# Nanobody variants against a Geodermatophilaceae STAS domain

The target was a STAS domain-containing protein from Geodermatophilaceae.

Target sequence: MMLSETVDLRFGVIRARGHLTAQGADLLRGTADSLRGSGHSRVVLDLGGVRAADASGLDVLRALRDDFAEDGGELVVQHLARLTAEPV

Starting nanobody, numbered sequentially rather than by an antibody scheme: QVQLVESGGGMVQPGGSLRLSCAASGFSFEFRLMSWVRRAPGKGPEWVSYIYAFTGRALYADSVKGRFTISRDNAKNTLYLQMNSLKPEDTALYYCARGGFRFYRARYWGQGTQVTVSS

Structure prediction before any mutation:
């Protein structure tokens, strides 16, 4: 199960598709760090195309968001709530 | 509580080698980017290297590229820094940090381990 991504360099947007595993979240971190280094203080991570996520993937993603915030930047994660909701 | 304990420092001659270790506890080490930061006498902190959680991607400050190697053992909650071809300008207190990438400010780091490179 692969994570794939596309990047909008003008607006600093990463659009992810597939499965969010721990390794996938690490790759997204690398892309987000690159956008930050190129001048985007605000990076948008759009998870709308992600079909499933494992717990480790979500934990790495949360750590990434925390690290961005600690540095005075902002990582805006869209559509995350769909992946963390549990059925009743 | 988060704890980071550095070890492996010491005195060494120029051209020598040292291996630093950092024992981590109180958090899920395997999910976190980890880094080494150093502070030379009378100077502010300088980022040295960091390593990603799962891909193993590592980045280095230009001043240490080709001489230092960062690694991690997630099963042992341990971060390492292999330092080869040491120079007097590498003399510093070396800290293990959670986060602390060059665009980040680390909130958690240890007490440090002293590395002294002199004739």

All structures and binding outcomes here were computed, not measured.

## CDR2 and the flanking loops

The predicted grip of the p.Leu33Gln/p.Thr55Tyr variant loosened relative to the starting design, the first baseline. Binder Leu33 had rested against target Arg29, while Thr55 had touched target Leu27 and hydrogen-bonded to Asp26. Tyrosine probably could not reproduce the short reach of threonine's hydroxyl, although the variant had no reliable bound structure to check.

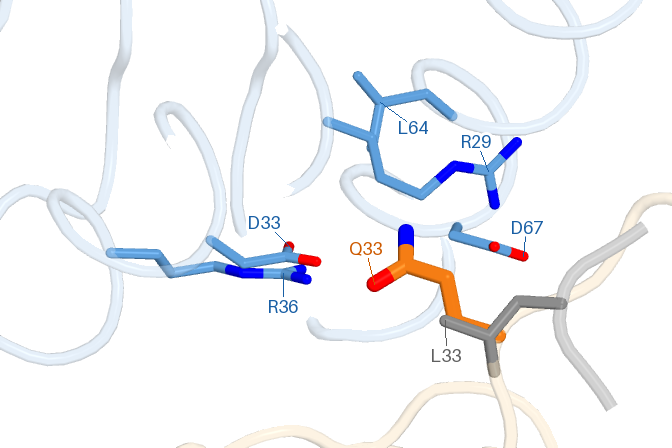
Binder p.Leu33Gln, with the old side chain gray, the new one orange, and target residues including Arg29 and Asp33 blue. Dashes in these pictures mark polar contacts in a single prediction; the text counts only contacts that most of the models share.

When placed in the baseline, p.Phe54Leu/p.Phe101Ser shifted predicted binding very unfavorably. Binder Phe54 had covered target Ala22 and Val60, and binder Phe101 had leaned on target Asp33. Both rings were removed together and the new contacts were uncertain, so the loss could not be assigned to either.

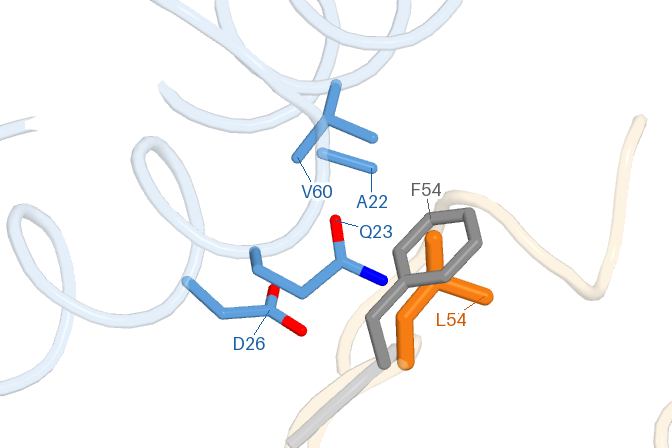
Binder p.Phe54Leu beside target Ala22, Gln23, Asp26 and Val60.

With p.Tyr52Asp/p.Phe103Trp, modelled binding went down sharply. Binder Tyr52 had lain across target Asp26, Arg29 and Gly30 and hydrogen-bonded to Asp33, while binder Phe103 had met target Arg36 and Asp71. No dependable pose emerged, but a carboxylate between two target aspartates would plausibly be repelled.

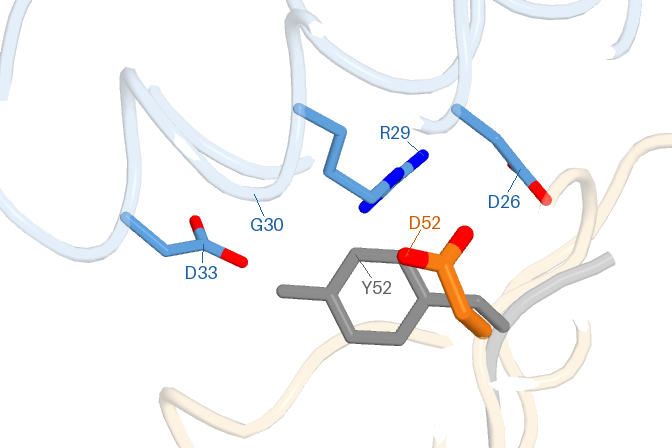
Binder p.Tyr52Asp, overlaid on the baseline pose, near target Asp26, Arg29 and Asp33.

The computed grip of the p.Tyr52Gly/p.Tyr104Thr variant loosened. Glycine removed the binder ring spanning target Asp26 to Gly30, and threonine replaced a tyrosine that had touched target Asp71 and formed a backbone hydrogen bond with it. Lost packing at binder position 52 was a reasonable suspect, though the variant's placement was unresolved.

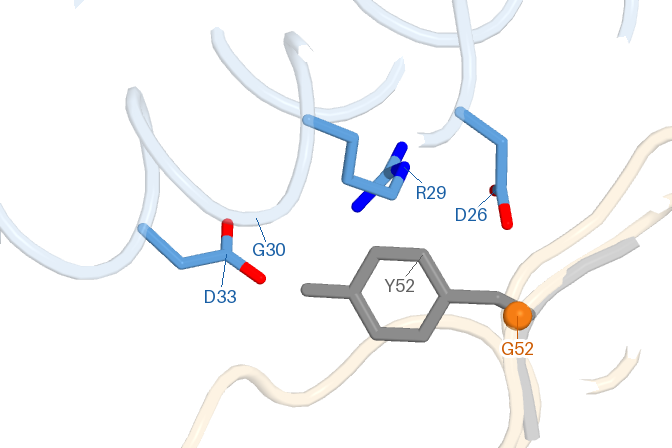
Binder p.Tyr52Gly facing target Asp26, Arg29, Gly30 and Asp33.

## The target helix from Ser56 to Asp71

Introducing p.Phe31Trp/p.Arg32Trp shifted predicted binding strongly for the worse. In CDR1, Phe31 had sat against target Ser56, Asp59 and Val60, while Arg32 had crossed target Ala63 to form a salt bridge with Asp67. The tryptophans added bulk and removed the positive charge, either of which might explain why no convincing complex was found.

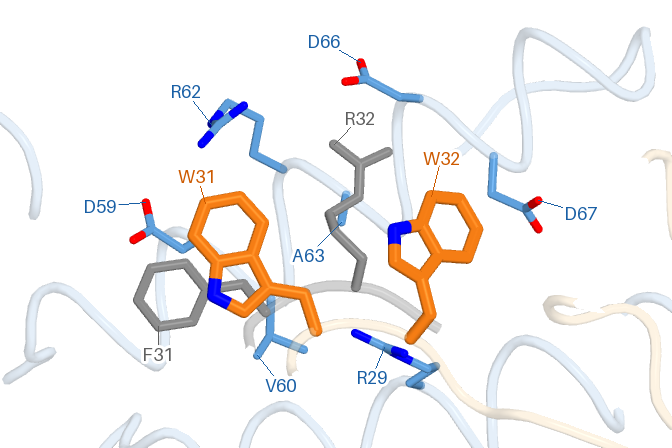
Binder p.Phe31Trp/p.Arg32Trp along target Asp59, Val60, Ala63 and Asp67.

With p.Arg32Leu alone, expected binding fell steeply. Leucine could in principle offer a nonpolar surface to target Ala63, but it could not pair with Asp67. Although its pose was uncertain, this single mutation isolated the importance of binder Arg32, probably through its charge and reach.

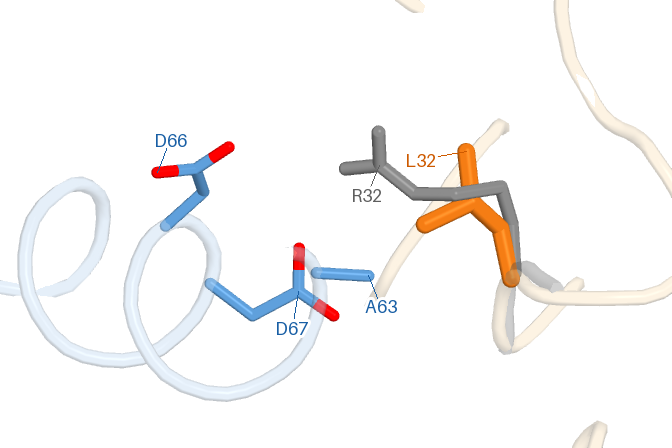
Binder p.Arg32Leu, overlaid on the baseline pose, near target Ala63, Asp66 and Asp67.

The modelled grip of the p.Arg102Pro/p.Arg107Glu variant loosened greatly. In CDR3, Arg102 had lacked a steady partner and Arg107 had only grazed target Glu70, so the old contacts explained little, and the new ones were undefined. Proline may have distorted the loop, or replacing two positive charges with one negative may have suited this acidic surface poorly.

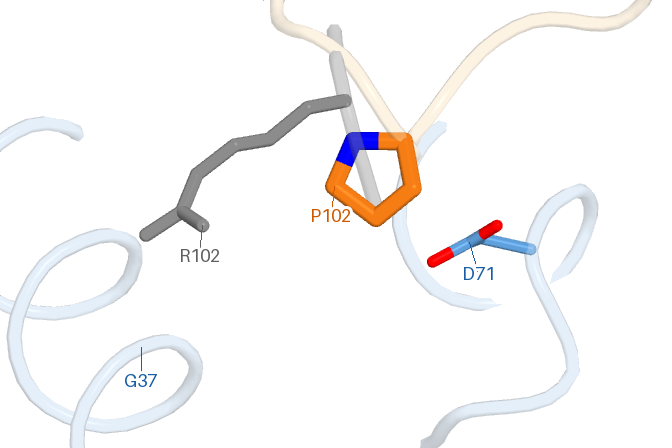
Binder p.Arg102Pro with target Gly37 and Asp71.

Placed in the baseline, p.Ala53Arg/p.Tyr104Arg gave a large unfavorable shift in predicted binding. Binder Ala53 and Tyr104 had made backbone hydrogen bonds with target Asp26 and Asp71, respectively. Despite those acidic partners, the arginines yielded no trustworthy pose, perhaps because a long side chain did not fit where alanine had been.

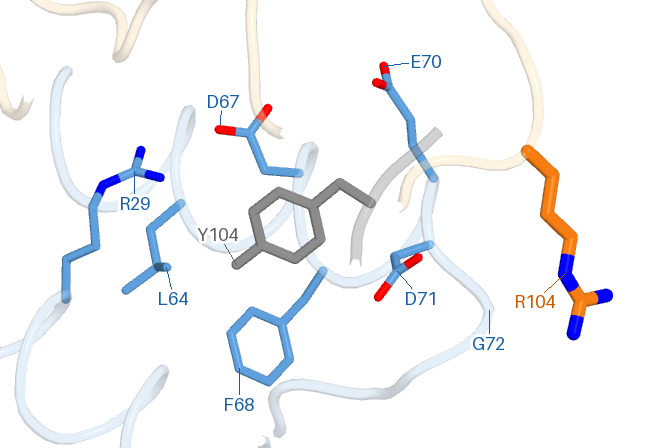
Binder p.Tyr104Arg, overlaid on the baseline pose, near target Asp67, Glu70 and Asp71.

Computed binding dropped heavily with p.Phe31Asp/p.Ala53Lys. Aspartate replaced the binder ring covering target Val60 and would have brought a like charge toward Asp59. Lysine, like arginine before it, may have crowded binder position 53. Both readings rested on the baseline structure, since the variant could not be placed reliably.

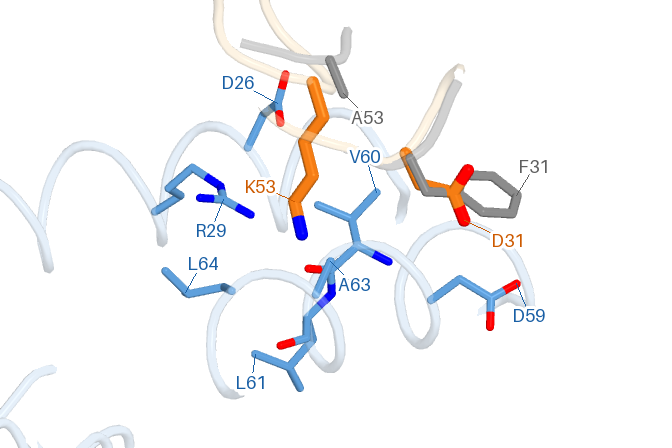
Binder p.Phe31Asp/p.Ala53Lys, overlaid on the baseline pose, near target Asp26, Asp59 and Val60.

## Around target Asp26, Arg29 and Asp33

The predicted grip of the p.Phe54Gly/p.Tyr104Thr variant tightened, and it became the baseline. Binder Gly54 gave up packing against target Ala22 and Val60 but kept the backbone hydrogen bond to Asp26. Binder Thr104 had no steady contact, Ala53 lost its hydrogen bond to target Asp26, and binder Arg32 gained a salt bridge with target Glu70. These changes did not fully explain the gain, although shedding large rings may have let the loops settle differently.

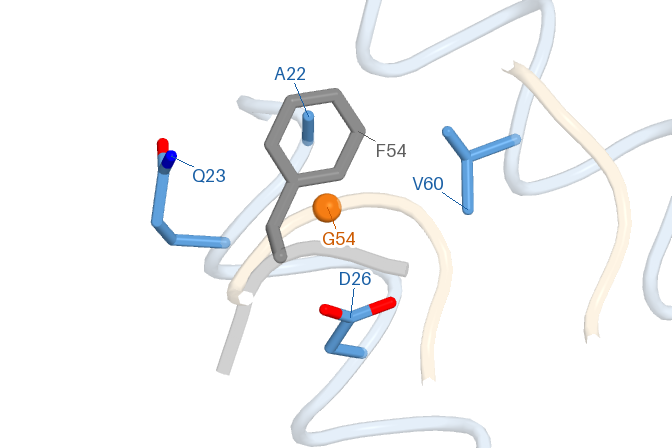
Binder p.Phe54Gly beside target Ala22, Gln23, Asp26 and Val60.

Added to this baseline, p.Leu33Phe/p.Gly99Glu shifted modelled binding very unfavorably. Binder Leu33 had contacted target Arg29, and binder Gly99 had just brushed target Asp67. No clear bound arrangement remained. Both replacements needed more room, and glutamate may also have been repelled by the target aspartate.

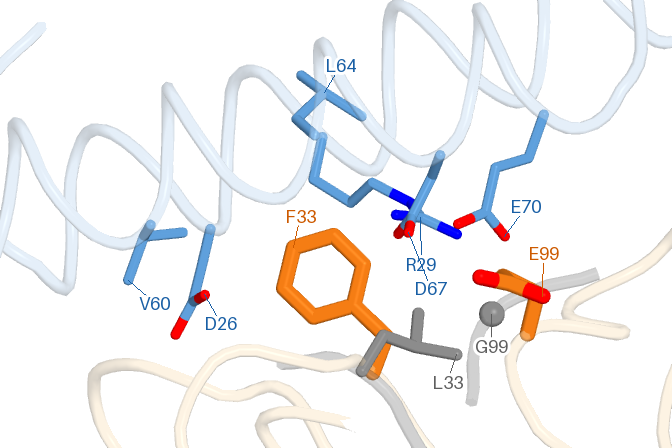
Binder p.Leu33Phe/p.Gly99Glu among target Arg29, Leu64, Asp67 and Glu70.

With p.Phe31Lys/p.Phe103Asp, predicted binding went far down. Binder Phe31 had covered target Asp59 and Val60, whereas binder Phe103 had no stable contact in this baseline. The new pose was uncertain. Both charges had now fared badly at binder position 31, suggesting a preference for nonpolar packing, though each had come with a second mutation.

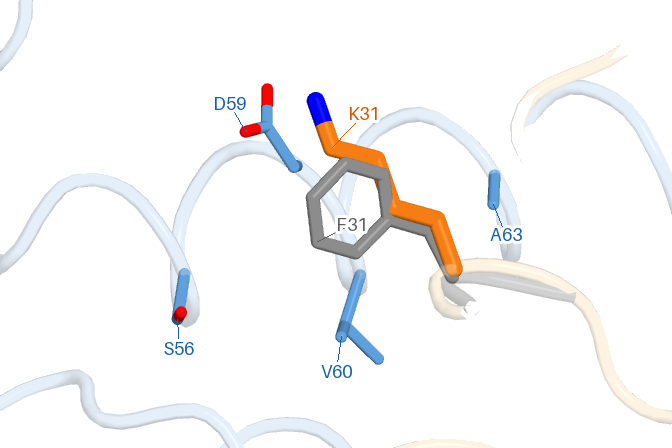
Binder p.Phe31Lys, overlaid on the baseline pose, near target Ser56, Asp59 and Val60.

The computed grip of the p.Phe101Trp/p.Phe103Trp variant neither tightened nor loosened appreciably, so the baseline was retained. Binder Trp101 kept the contact with target Asp33 and added Arg36, while binder Trp103 reached target Gly37. These CDR3 positions apparently had room for larger rings, but touching more of the target brought no clear benefit.

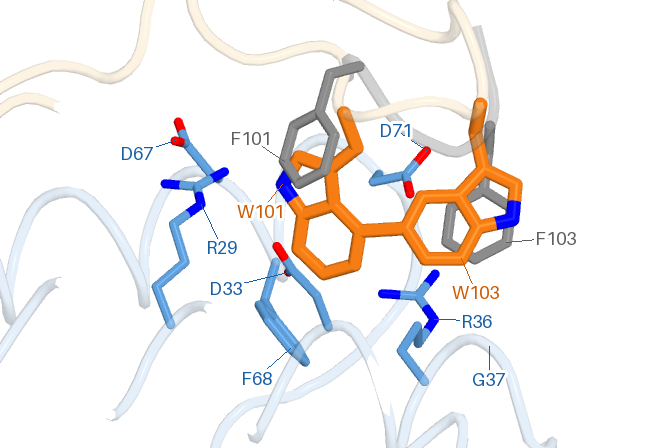
Binder p.Phe101Trp/p.Phe103Trp with target Asp33, Arg36 and Gly37.

Putting p.Tyr52Phe/p.Arg98Asn into the baseline shifted expected binding sharply downward. Binder Tyr52 had rested on target Asp26 and Arg29, and CDR3 Arg98 had formed a salt bridge with target Glu70. Phenylalanine kept the ring without its hydroxyl, while asparagine was shorter than arginine and neutral. The lost ion pair was a plausible cause, but the hydroxyl could also have mattered, and no reliable structure separated the two.

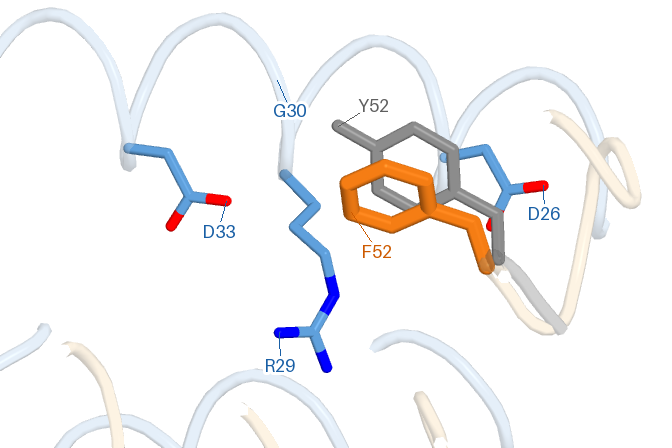
Binder p.Tyr52Phe, overlaid on the baseline pose, near target Asp26, Arg29 and Asp33.

Predicted binding went up with p.Ala53Pro, which was carried forward. Binder Ala53 had only skimmed target Asp26 and Val60, whereas proline packed against both. Its compact ring probably filled a space too small for arginine or lysine, and its restricted backbone may have steadied CDR2. Here the gain belonged to one mutation.

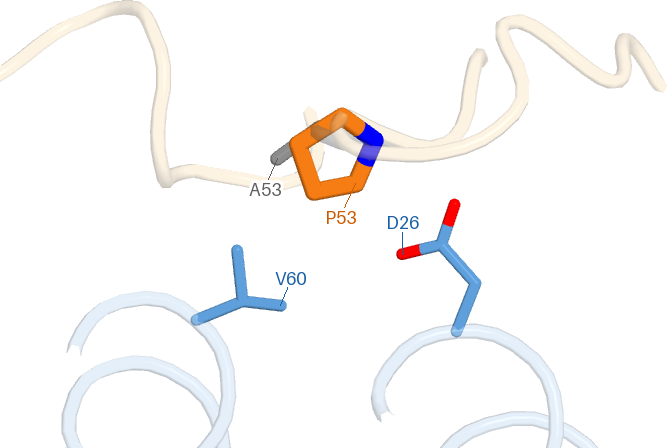
Binder p.Ala53Pro beside target Asp26 and Val60.

The modelled grip of the p.Arg32Met/p.Gly54Arg variant loosened severely. Methionine could not preserve the salt bridge from binder Arg32 to target Asp67, echoing the leucine result. Binder Gly54 had by now been making backbone hydrogen bonds to target Gln23 and Asp26, and arginine may have disturbed that geometry, although the new contacts could not be established.

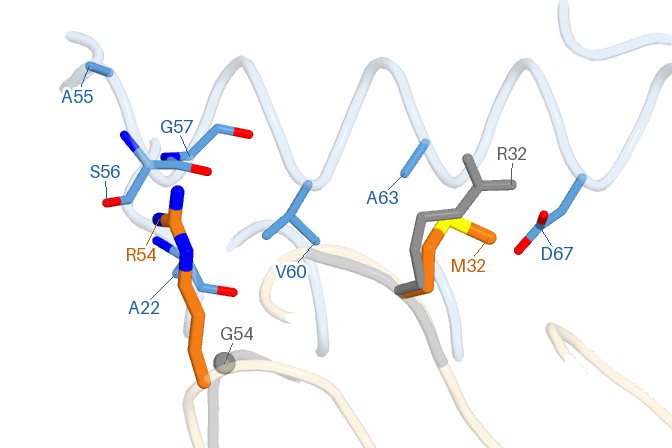
Binder p.Arg32Met/p.Gly54Arg, overlaid on the baseline pose, near target Ala22, Val60, Ala63 and Asp67.

## CDR3 and the target helix from Arg29 to Gly37

When placed in the baseline, p.Phe101Thr/p.Arg107Lys shifted predicted binding very favorably, and both mutations were kept. Binder Phe101 had most recently leaned on target Arg36, whereas Thr101 met target Asp33. Binder Lys107 preserved the positive charge and the contact with target Glu70. Elsewhere, binder Gly99 gained a backbone hydrogen bond to target Arg29, and binder Phe103 gained packing against target Asp33 and Ser34. The smaller threonine may have let CDR3 sit closer to the helix, but neither mutation was tested alone.

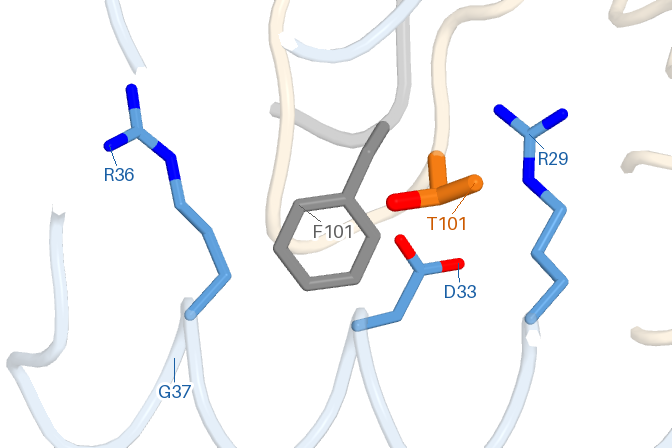
Binder p.Phe101Thr with target Arg29, Asp33, Arg36 and Gly37.

With p.Gly99Pro/p.Phe103Trp, computed binding went down steeply. Binder Pro99 lost glycine's backbone hydrogen bond to target Arg29 and merely grazed Asp67, while binder Trp103 kept target Gly37 but lost Asp33 and Ser34. Binder Thr101 moved from target Asp33 to touch Phe68 and hydrogen-bond with Asp71. In CDR2, Pro53 lost its packing against target Asp26, and Gly54 its bond to target Gln23. Since Trp103 had been tolerated in one earlier variant, proline reshaping the loop seemed the likelier cause.

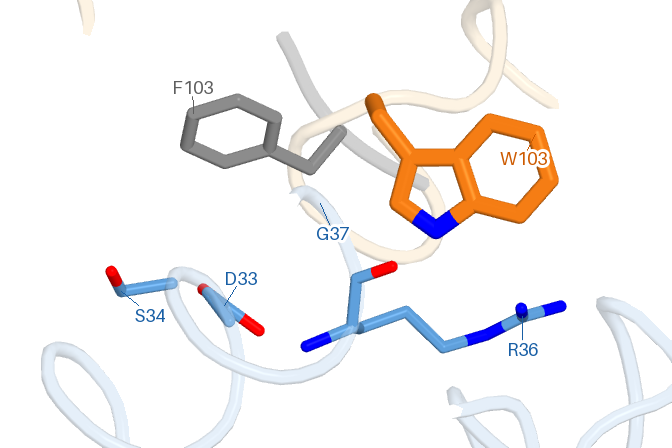
Binder p.Phe103Trp beside target Asp33, Ser34, Arg36 and Gly37.

## The interface as a whole

The best design carried p.Ala53Pro/p.Phe54Gly/p.Phe101Thr/p.Tyr104Thr/p.Arg107Lys. It was predicted to bind far better than the start, with a confidently modelled interface.

Final sequence: QVQLVESGGGMVQPGGSLRLSCAASGFSFEFRLMSWVRRAPGKGPEWVSYIYPGTGRALYADSVKGRFTISRDNAKNTLYLQMNSLKPEDTALYYCARGGTRFTRAKYWGQGTQVTVSS

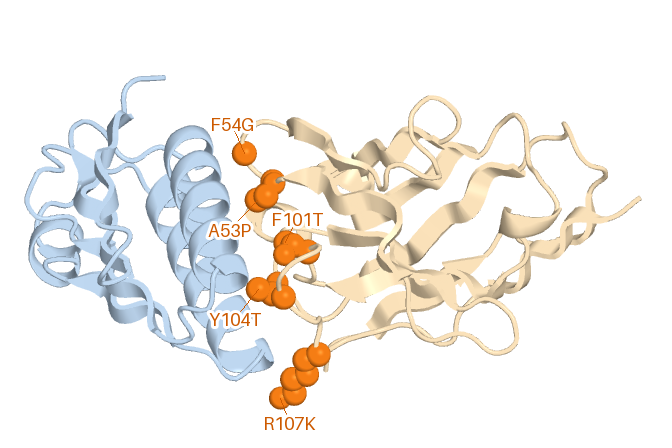
The whole final complex, with the target pale blue, the binder pale orange, and side chains that differ from the start as orange spheres.

Along the target's acidic stretch, the predictions favored long, positively charged binder side chains: Arg32 paired with target Asp67, Arg98 with target Glu70, and Arg105 with target Asp71. Only Arg32 was tested in isolation. Binder Lys107 and Tyr108 added packing against target Glu70, and binder Thr104 ended up against target Arg36 and Asp71.

Around target Asp26, they favored a compact CDR2, with Pro53 for close packing, Gly54 for backbone hydrogen bonds and Thr55 for a short polar side chain. Aromatic or nonpolar binder residues flanked this turn, with Phe31 over target Val60, and Leu33 and Tyr52 against target Arg29. Along the same helix as target Arg29, the preferred CDR3 combined a flexible Gly99, a small Thr101 and an aromatic Phe103.

The predictions argued most directly against losing binder Arg32. Paired mutations also cautioned against charge at binder position 31, loss of the ring at 52, long basic side chains at 53, and replacement of Arg98 or Gly99. Every variant that added an acidic residue fared much worse, and larger aromatic rings never brought a predicted gain.